The starting design was an antibody Fv set against a Cupin 2 conserved barrel domain-containing protein from Bacteroidia, which it gripped through its heavy chain.

Target sequence: MKGELNSKILVNRPDKQVVLTIIHKDTEIDSFQSDDSVTLFVVGGKLKLHTRKESIILKEGQLLKLHKKVNYSFTTWKETVFLLTIVNR

Starting design: VH: QVQLVESGGGVVQPGRSLRLSCAASGFTFRIYGMHWIRQSPGKGLEWVAIILRILGIRYYADSVKGRFTISRDNSKNTLYLQMNSLRAEDTAVYYCAKANTTETRFGYGMDVWGQGTTVTVSS VL: DIQMTQSPSTLSTSVGDRVTITCRASQSISSKLAWYQQKPGKAPKLLIYKASTLQSGVPSRFSGSGSGTEFTLTISSLQPDDFATYYCQQYSSLLTFGQGTKLEIK

Binder residues carry H: (heavy) or L: (light) and are numbered sequentially along each chain; unprefixed residues belong to the target. All structures and outcomes here were computed, and remain likely but untested predictions.

CDR-H1 lay against Ile9, Asn12, Gln17 and Asp36. CDR-H2 placed H:Ile54, H:Leu55 and H:Ile57 on a hydrophobic strand surface and the adjoining Phe32. CDR-H3 ran along the target's N-terminal stretch, where H:Arg105 formed a salt bridge with Glu4. In the framework, H:Asn74 hydrogen-bonded to Asp35 and Asp36, while H:Asp73 sat near the like charge of Asp35.

Round 1 combined H:Thr28Ser and H:Tyr59Arg. The threonine had rested on Asn12 and hydrogen-bonded to it, while the tyrosine had only grazed Gly3 and Ile29. For this variant, predicted binding affinity declined sharply. It could not be placed reliably on the target. Either the lost methyl group or the new charge near Ile29 might have been responsible, and the parent sequence was kept.

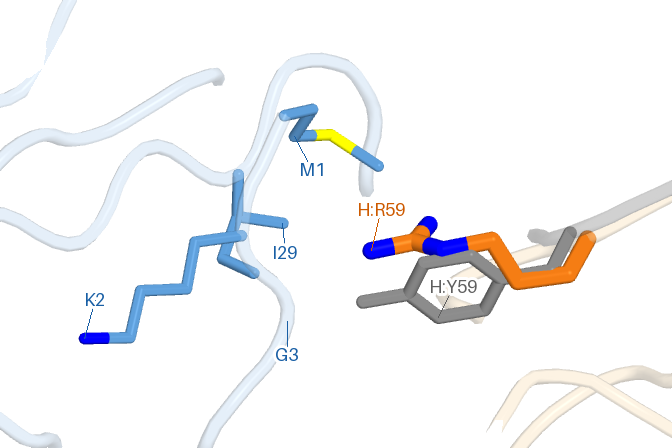
H:Tyr59Arg near Met1, Lys2, Gly3 and Ile29, with the old side chain gray, the new one orange and target residues blue. The close-ups each come from a single predicted structure, whose polar contacts are dashed; the discussion ignores those that don't recur across predictions.

Round 2 tried H:Thr104Ser, at a CDR-H3 residue that had brushed Leu5 and Asn6. With the mutation introduced, modelled affinity held about steady. Serine only skimmed Asn6, and H:Glu103 lost its backbone hydrogen bond with Ser7. The threonine methyl apparently contributed little here, and the parent stayed unchanged.

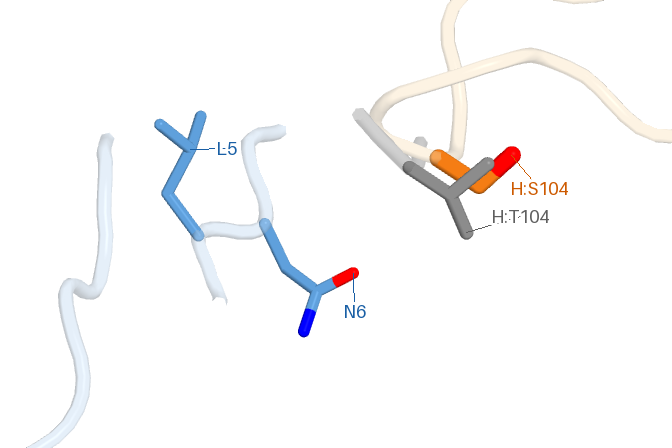
H:Thr104Ser beside Leu5 and Asn6.

Round 3 made H:Arg30Thr in CDR-H1. The arginine had lain against Gln17 and Asp36, forming a salt bridge with Asp36 and a hydrogen bond to Asn88. Versus the parent sequence, the variant was predicted to be a far weaker binder. No dependable binding position emerged. Threonine is short and neutral, so it probably could not replace the arginine's reach or its pairing with the acid.

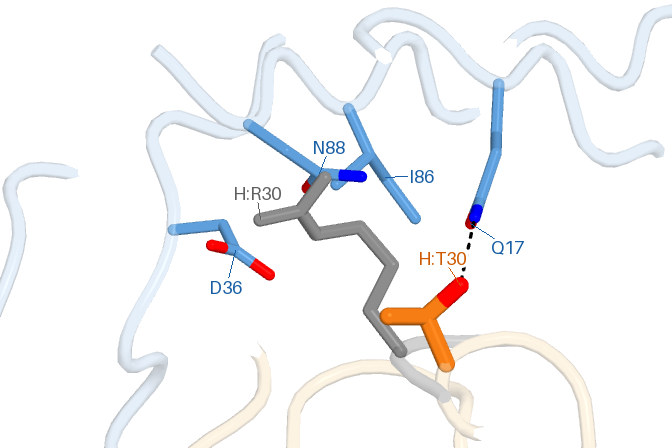
H:Arg30Thr among Gln17, Asp36, Ile86 and Asn88.

Round 4 introduced H:Leu55Thr in CDR-H2, where leucine had nestled against Phe32 and Leu84 and shared a backbone hydrogen bond with Ser34. For this variant, computed affinity dropped steeply. Its position on the target was uncertain. A smaller side chain bearing a hydroxyl likely filled this oily site poorly.

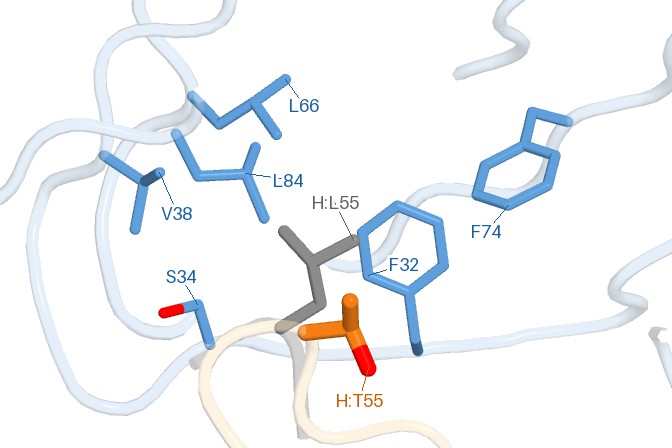
H:Leu55Thr, laid onto the earlier design's pose, with Phe32, Ser34, Leu66, Phe74 and Leu84.

Round 5 tested H:Glu103Ser in CDR-H3. The glutamate's only steady contact had been a hydrogen bond between its backbone and that of Ser7. With serine introduced, predicted affinity fell a long way. The complex had no trustworthy arrangement. The contacts did not explain this, since serine has the same backbone groups and that bond had vanished harmlessly in round 2. An effect on loop shape or charge was possible.

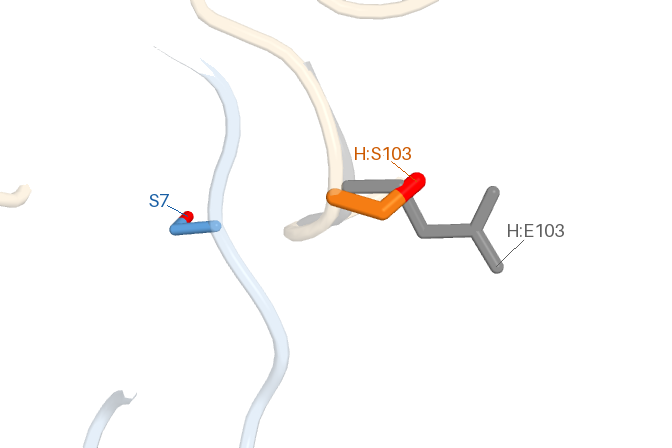
H:Glu103Ser, laid onto the earlier design's pose, next to Ser7.

Round 6 made H:Ile57Thr, replacing a CDR-H2 side chain that had leaned on Ile29 and Phe32. Versus the parent, the variant was expected to bind far more weakly. It found no well-defined seat. Threonine keeps isoleucine's branching but is smaller and more polar, which suggested that these target residues needed a nonpolar partner.

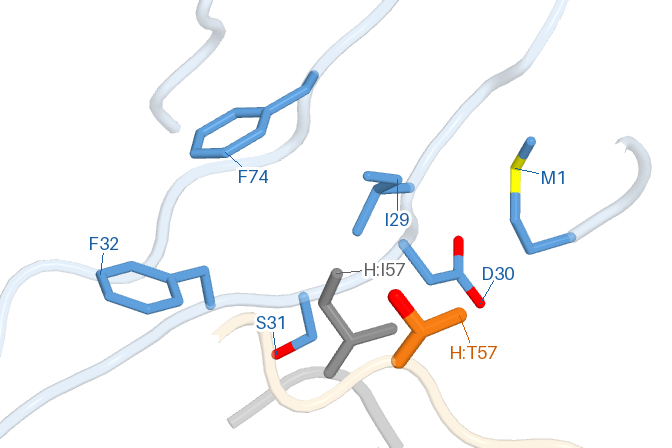
H:Ile57Thr near Met1, Ile29, Phe32 and Phe74.

Round 7 tried H:Arg53Met, at a CDR-H2 arginine that had hydrogen-bonded to Ser7. For this variant, predicted binding affinity improved greatly. Methionine made only glancing contact with Ser7 and Val19, so new packing hardly accounted for the gain. More likely, holding a bulky charged group beside the hydrophobic surface had cost more than its hydrogen bond repaid. The variant became the parent sequence.

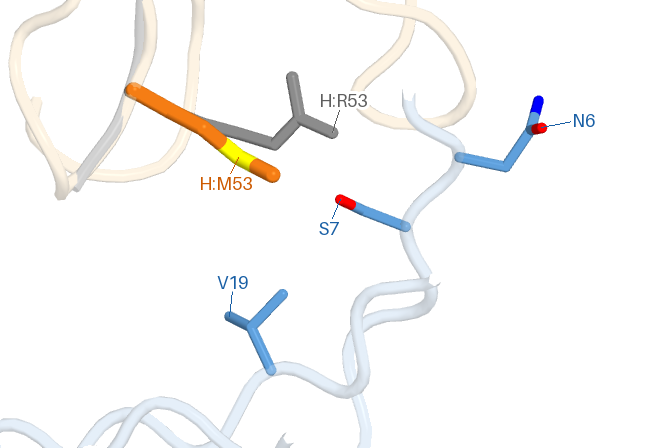
H:Arg53Met beside Asn6, Ser7 and Val19.

Round 8 paired H:Met53Gly with H:Thr104Ser. The methionine had lightly touched Ser7 and Val19, and the threonine had skimmed Glu4, Leu5 and Asn6. With both introduced, modelled affinity rose. Glycine made no lasting contact, while serine hydrogen-bonded to Glu4. H:Thr102 settled against Ser7 and bonded to its backbone through both main chain and side chain, as H:Glu103 gave up its own bond there.

Removing the side chain at H:53 may have let CDR-H3 sit differently. H:Thr104Ser alone had been neutral, but on an earlier parent, so the credit could not be divided. Both mutations were carried forward.

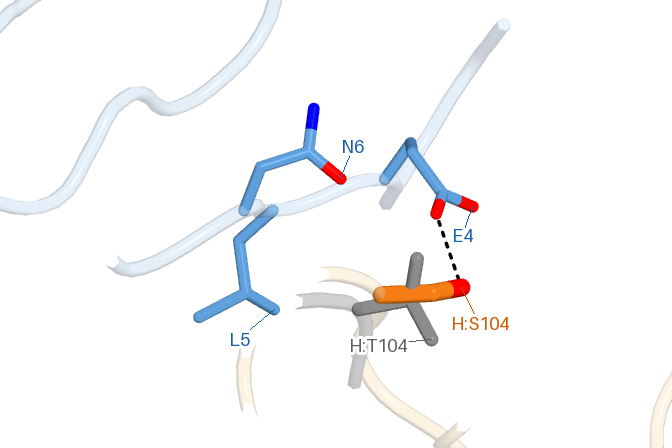
H:Thr104Ser with Glu4, Leu5 and Asn6.

Round 9 introduced H:Ile54Arg. The isoleucine had sat among Val19, Val38, Leu84 and Ile86, with its backbone hydrogen-bonded to Ser34. Versus the parent, the variant was predicted to be a much weaker binder. No reliable bound arrangement was found. A long, charged side chain was probably hard to bury in this wholly nonpolar cluster.

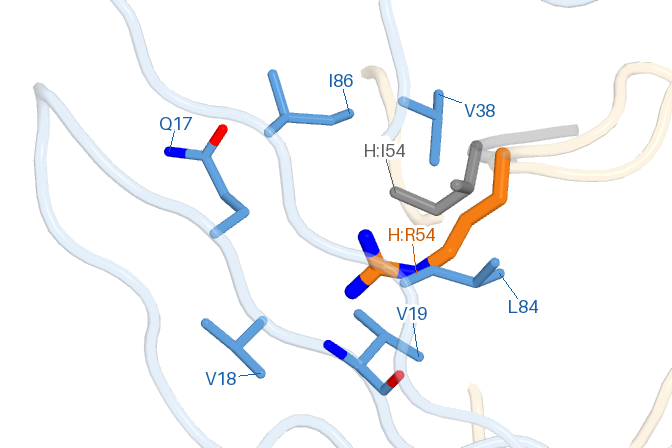
H:Ile54Arg, laid onto the earlier design's pose, with Gln17, Val19, Val38, Leu84 and Ile86.

Round 10 made H:Leu52Ala, at a CDR-H2 residue with no persistent target contact. For this variant, computed affinity declined. Alanine made no steady contact either, but its surroundings shifted. H:Thr102 lost its hold on Ser7, H:Glu103 gained backbone bonds to Asn6 and Ser7, and H:Leu55 gained one to Gln33. The leucine may have supported the binding loops from within the antibody, and it was retained.

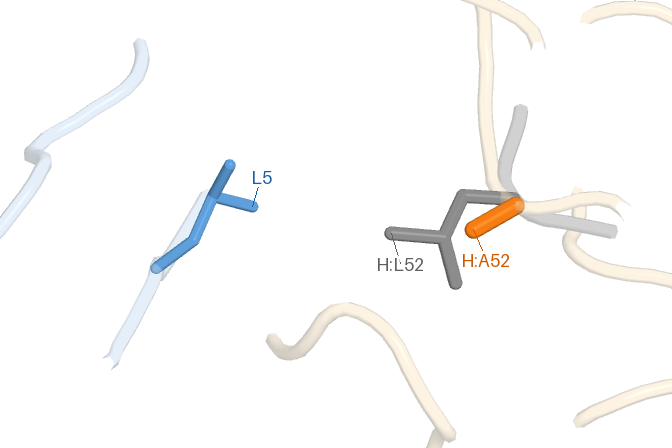
H:Leu52Ala near Leu5.

Round 11 tested H:Ile57Phe, at the isoleucine resting on Ile29 and Phe32. With phenylalanine introduced, predicted affinity was essentially unchanged. The ring kept both partners and also reached Leu5 and Phe74. However, H:Leu55 lost its backbone bond with Ser34, and H:Thr102 no longer pressed against Ser7. The wider hydrophobic contact seemed to be offset by a poorer fit nearby, and isoleucine stayed.

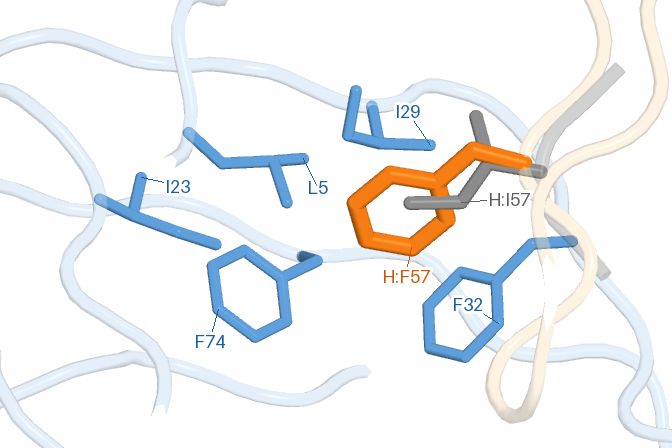
H:Ile57Phe among Leu5, Ile23, Ile29, Phe32 and Phe74.

Round 12 tried H:Arg30Asn. In this parent, the arginine had lain against Asp36 and Ile86 and formed its salt bridge with Asp36. Versus the parent, the variant was expected to be the weaker binder. Asparagine hydrogen-bonded to Gln17 and Asp36. Farther off, H:Ser104 lost its bond to Glu4 and H:Thr102 loosened from Ser7, while H:Glu103 regained its bond there. As with threonine, a short neutral residue apparently could not match arginine, even when it kept polar contacts.

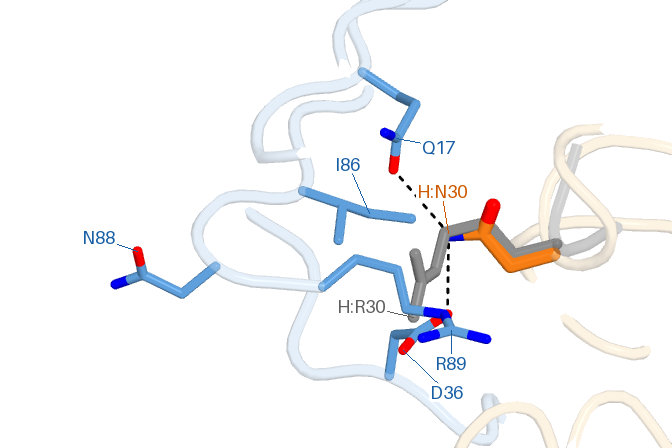
H:Arg30Asn with Gln17, Asp36, Ile86, Asn88 and Arg89.

Round 13 introduced H:Ile57Asp, again at the side chain adjoining Ile29 and Phe32. For this variant, modelled affinity declined severely. Its placement on the target could not be trusted. A carboxylate is costly to strip of water, and these nonpolar neighbours likely offered nothing in return. Together with threonine and phenylalanine, this suggested that hydrophobicity mattered more here than exact shape.

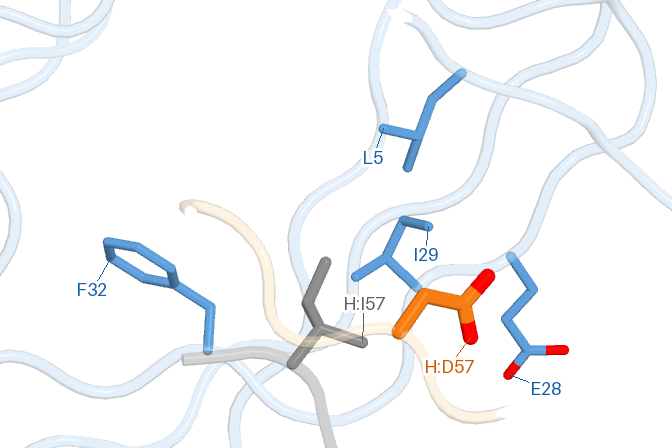
H:Ile57Asp near Leu5, Glu28, Ile29 and Phe32.

Round 14 made H:Thr28Gln. The threonine had hydrogen-bonded to Asn12 and fitted against both Asn12 and Gln17. With glutamine introduced, predicted affinity fell. The hydrogen bond survived, but the close packing did not. H:Leu55 lost contact with Phe82 and H:Thr102 lost its bonds to Ser7. New contacts from H:Ile57 to Phe74 and H:Glu103 to Ser7, and a salt bridge from L:Lys32 to Glu4, did not compensate. The compact threonine probably seated CDR-H1 better than a long, flexible amide.

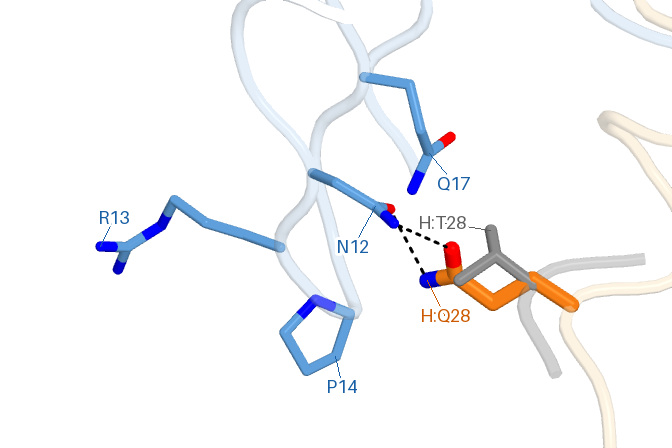
H:Thr28Gln beside Asn12, Arg13, Pro14 and Gln17.

Round 15 applied H:Leu55Thr to the current parent, in which leucine had contacted Phe32, Phe82 and Leu84 and kept its backbone bond with Ser34. Versus the parent, the variant was predicted to bind far more weakly. As in round 4, it had no dependable position. The mutations adopted since then had apparently not eased the need for a sizeable nonpolar side chain here.

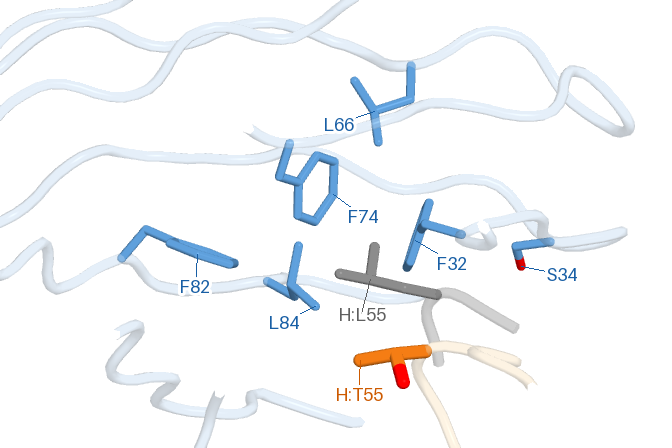
H:Leu55Thr among Phe32, Ser34, Leu66, Phe74, Phe82 and Leu84.

Round 16 tested H:Thr102Val. The threonine had lain against Ser7 and Ile9, bonding to the Ser7 backbone through both its main chain and its hydroxyl. For this variant, predicted binding affinity improved. Valine kept the main-chain bond and both packing partners, and H:Glu103 gained a backbone hydrogen bond to Asn6. Valine has nearly the shape of threonine, with a methyl in place of the hydroxyl, and that nonpolar surface probably suited Ile9 well enough to outweigh the lost bond. The mutation was kept.

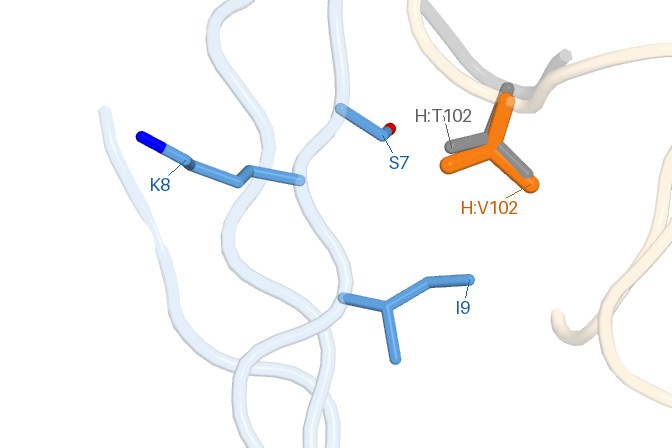
H:Thr102Val against Ser7, Lys8 and Ile9.

This variant was the best design overall. It differed from the start by H:Arg53Gly, H:Thr102Val and H:Thr104Ser, had a confidently modelled interface, and was predicted to bind far more strongly.

Final design: VH: QVQLVESGGGVVQPGRSLRLSCAASGFTFRIYGMHWIRQSPGKGLEWVAIILGILGIRYYADSVKGRFTISRDNSKNTLYLQMNSLRAEDTAVYYCAKANTVESRFGYGMDVWGQGTTVTVSS VL: DIQMTQSPSTLSTSVGDRVTITCRASQSISSKLAWYQQKPGKAPKLLIYKASTLQSGVPSRFSGSGSGTEFTLTISSLQPDDFATYYCQQYSSLLTFGQGTKLEIK

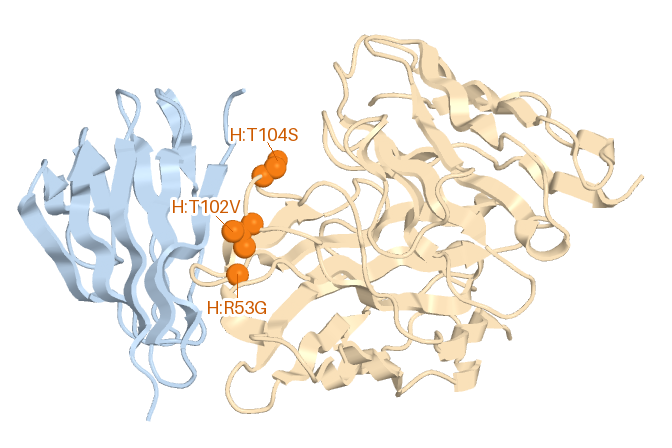
The whole final complex, with the target pale blue, the binder pale orange and the side chains that differ from the start as orange spheres.

For this target, the predictions favored a hydrophobic CDR-H2 core: H:Ile54 among Val19, Val38, Leu84 and Ile86, H:Leu55 against Phe32, Phe82 and Leu84, and isoleucine or phenylalanine at H:57 over Ile29 and Phe32. Behind these, they favored keeping H:Leu52 and having an uncharged residue at H:53, with glycine in the best design.

At the polar rim, they favored a long, positive H:Arg30 facing Asp36 and a compact H:Thr28 against Asn12. In CDR-H3, they favored backbone pairing with the N-terminal strand, nonpolar H:Val102 beside Ile9, and retention of H:Glu103. H:Ser104 and H:Arg105 engaged Glu4, although the serine had no isolated benefit and the arginine was never varied.

The changes to avoid, by these predictions, were polar or charged side chains at H:54, H:55 and H:57, short neutral residues at H:30, and trimming H:Leu52 or H:Glu103 merely because their side chains showed no steady contact with the target.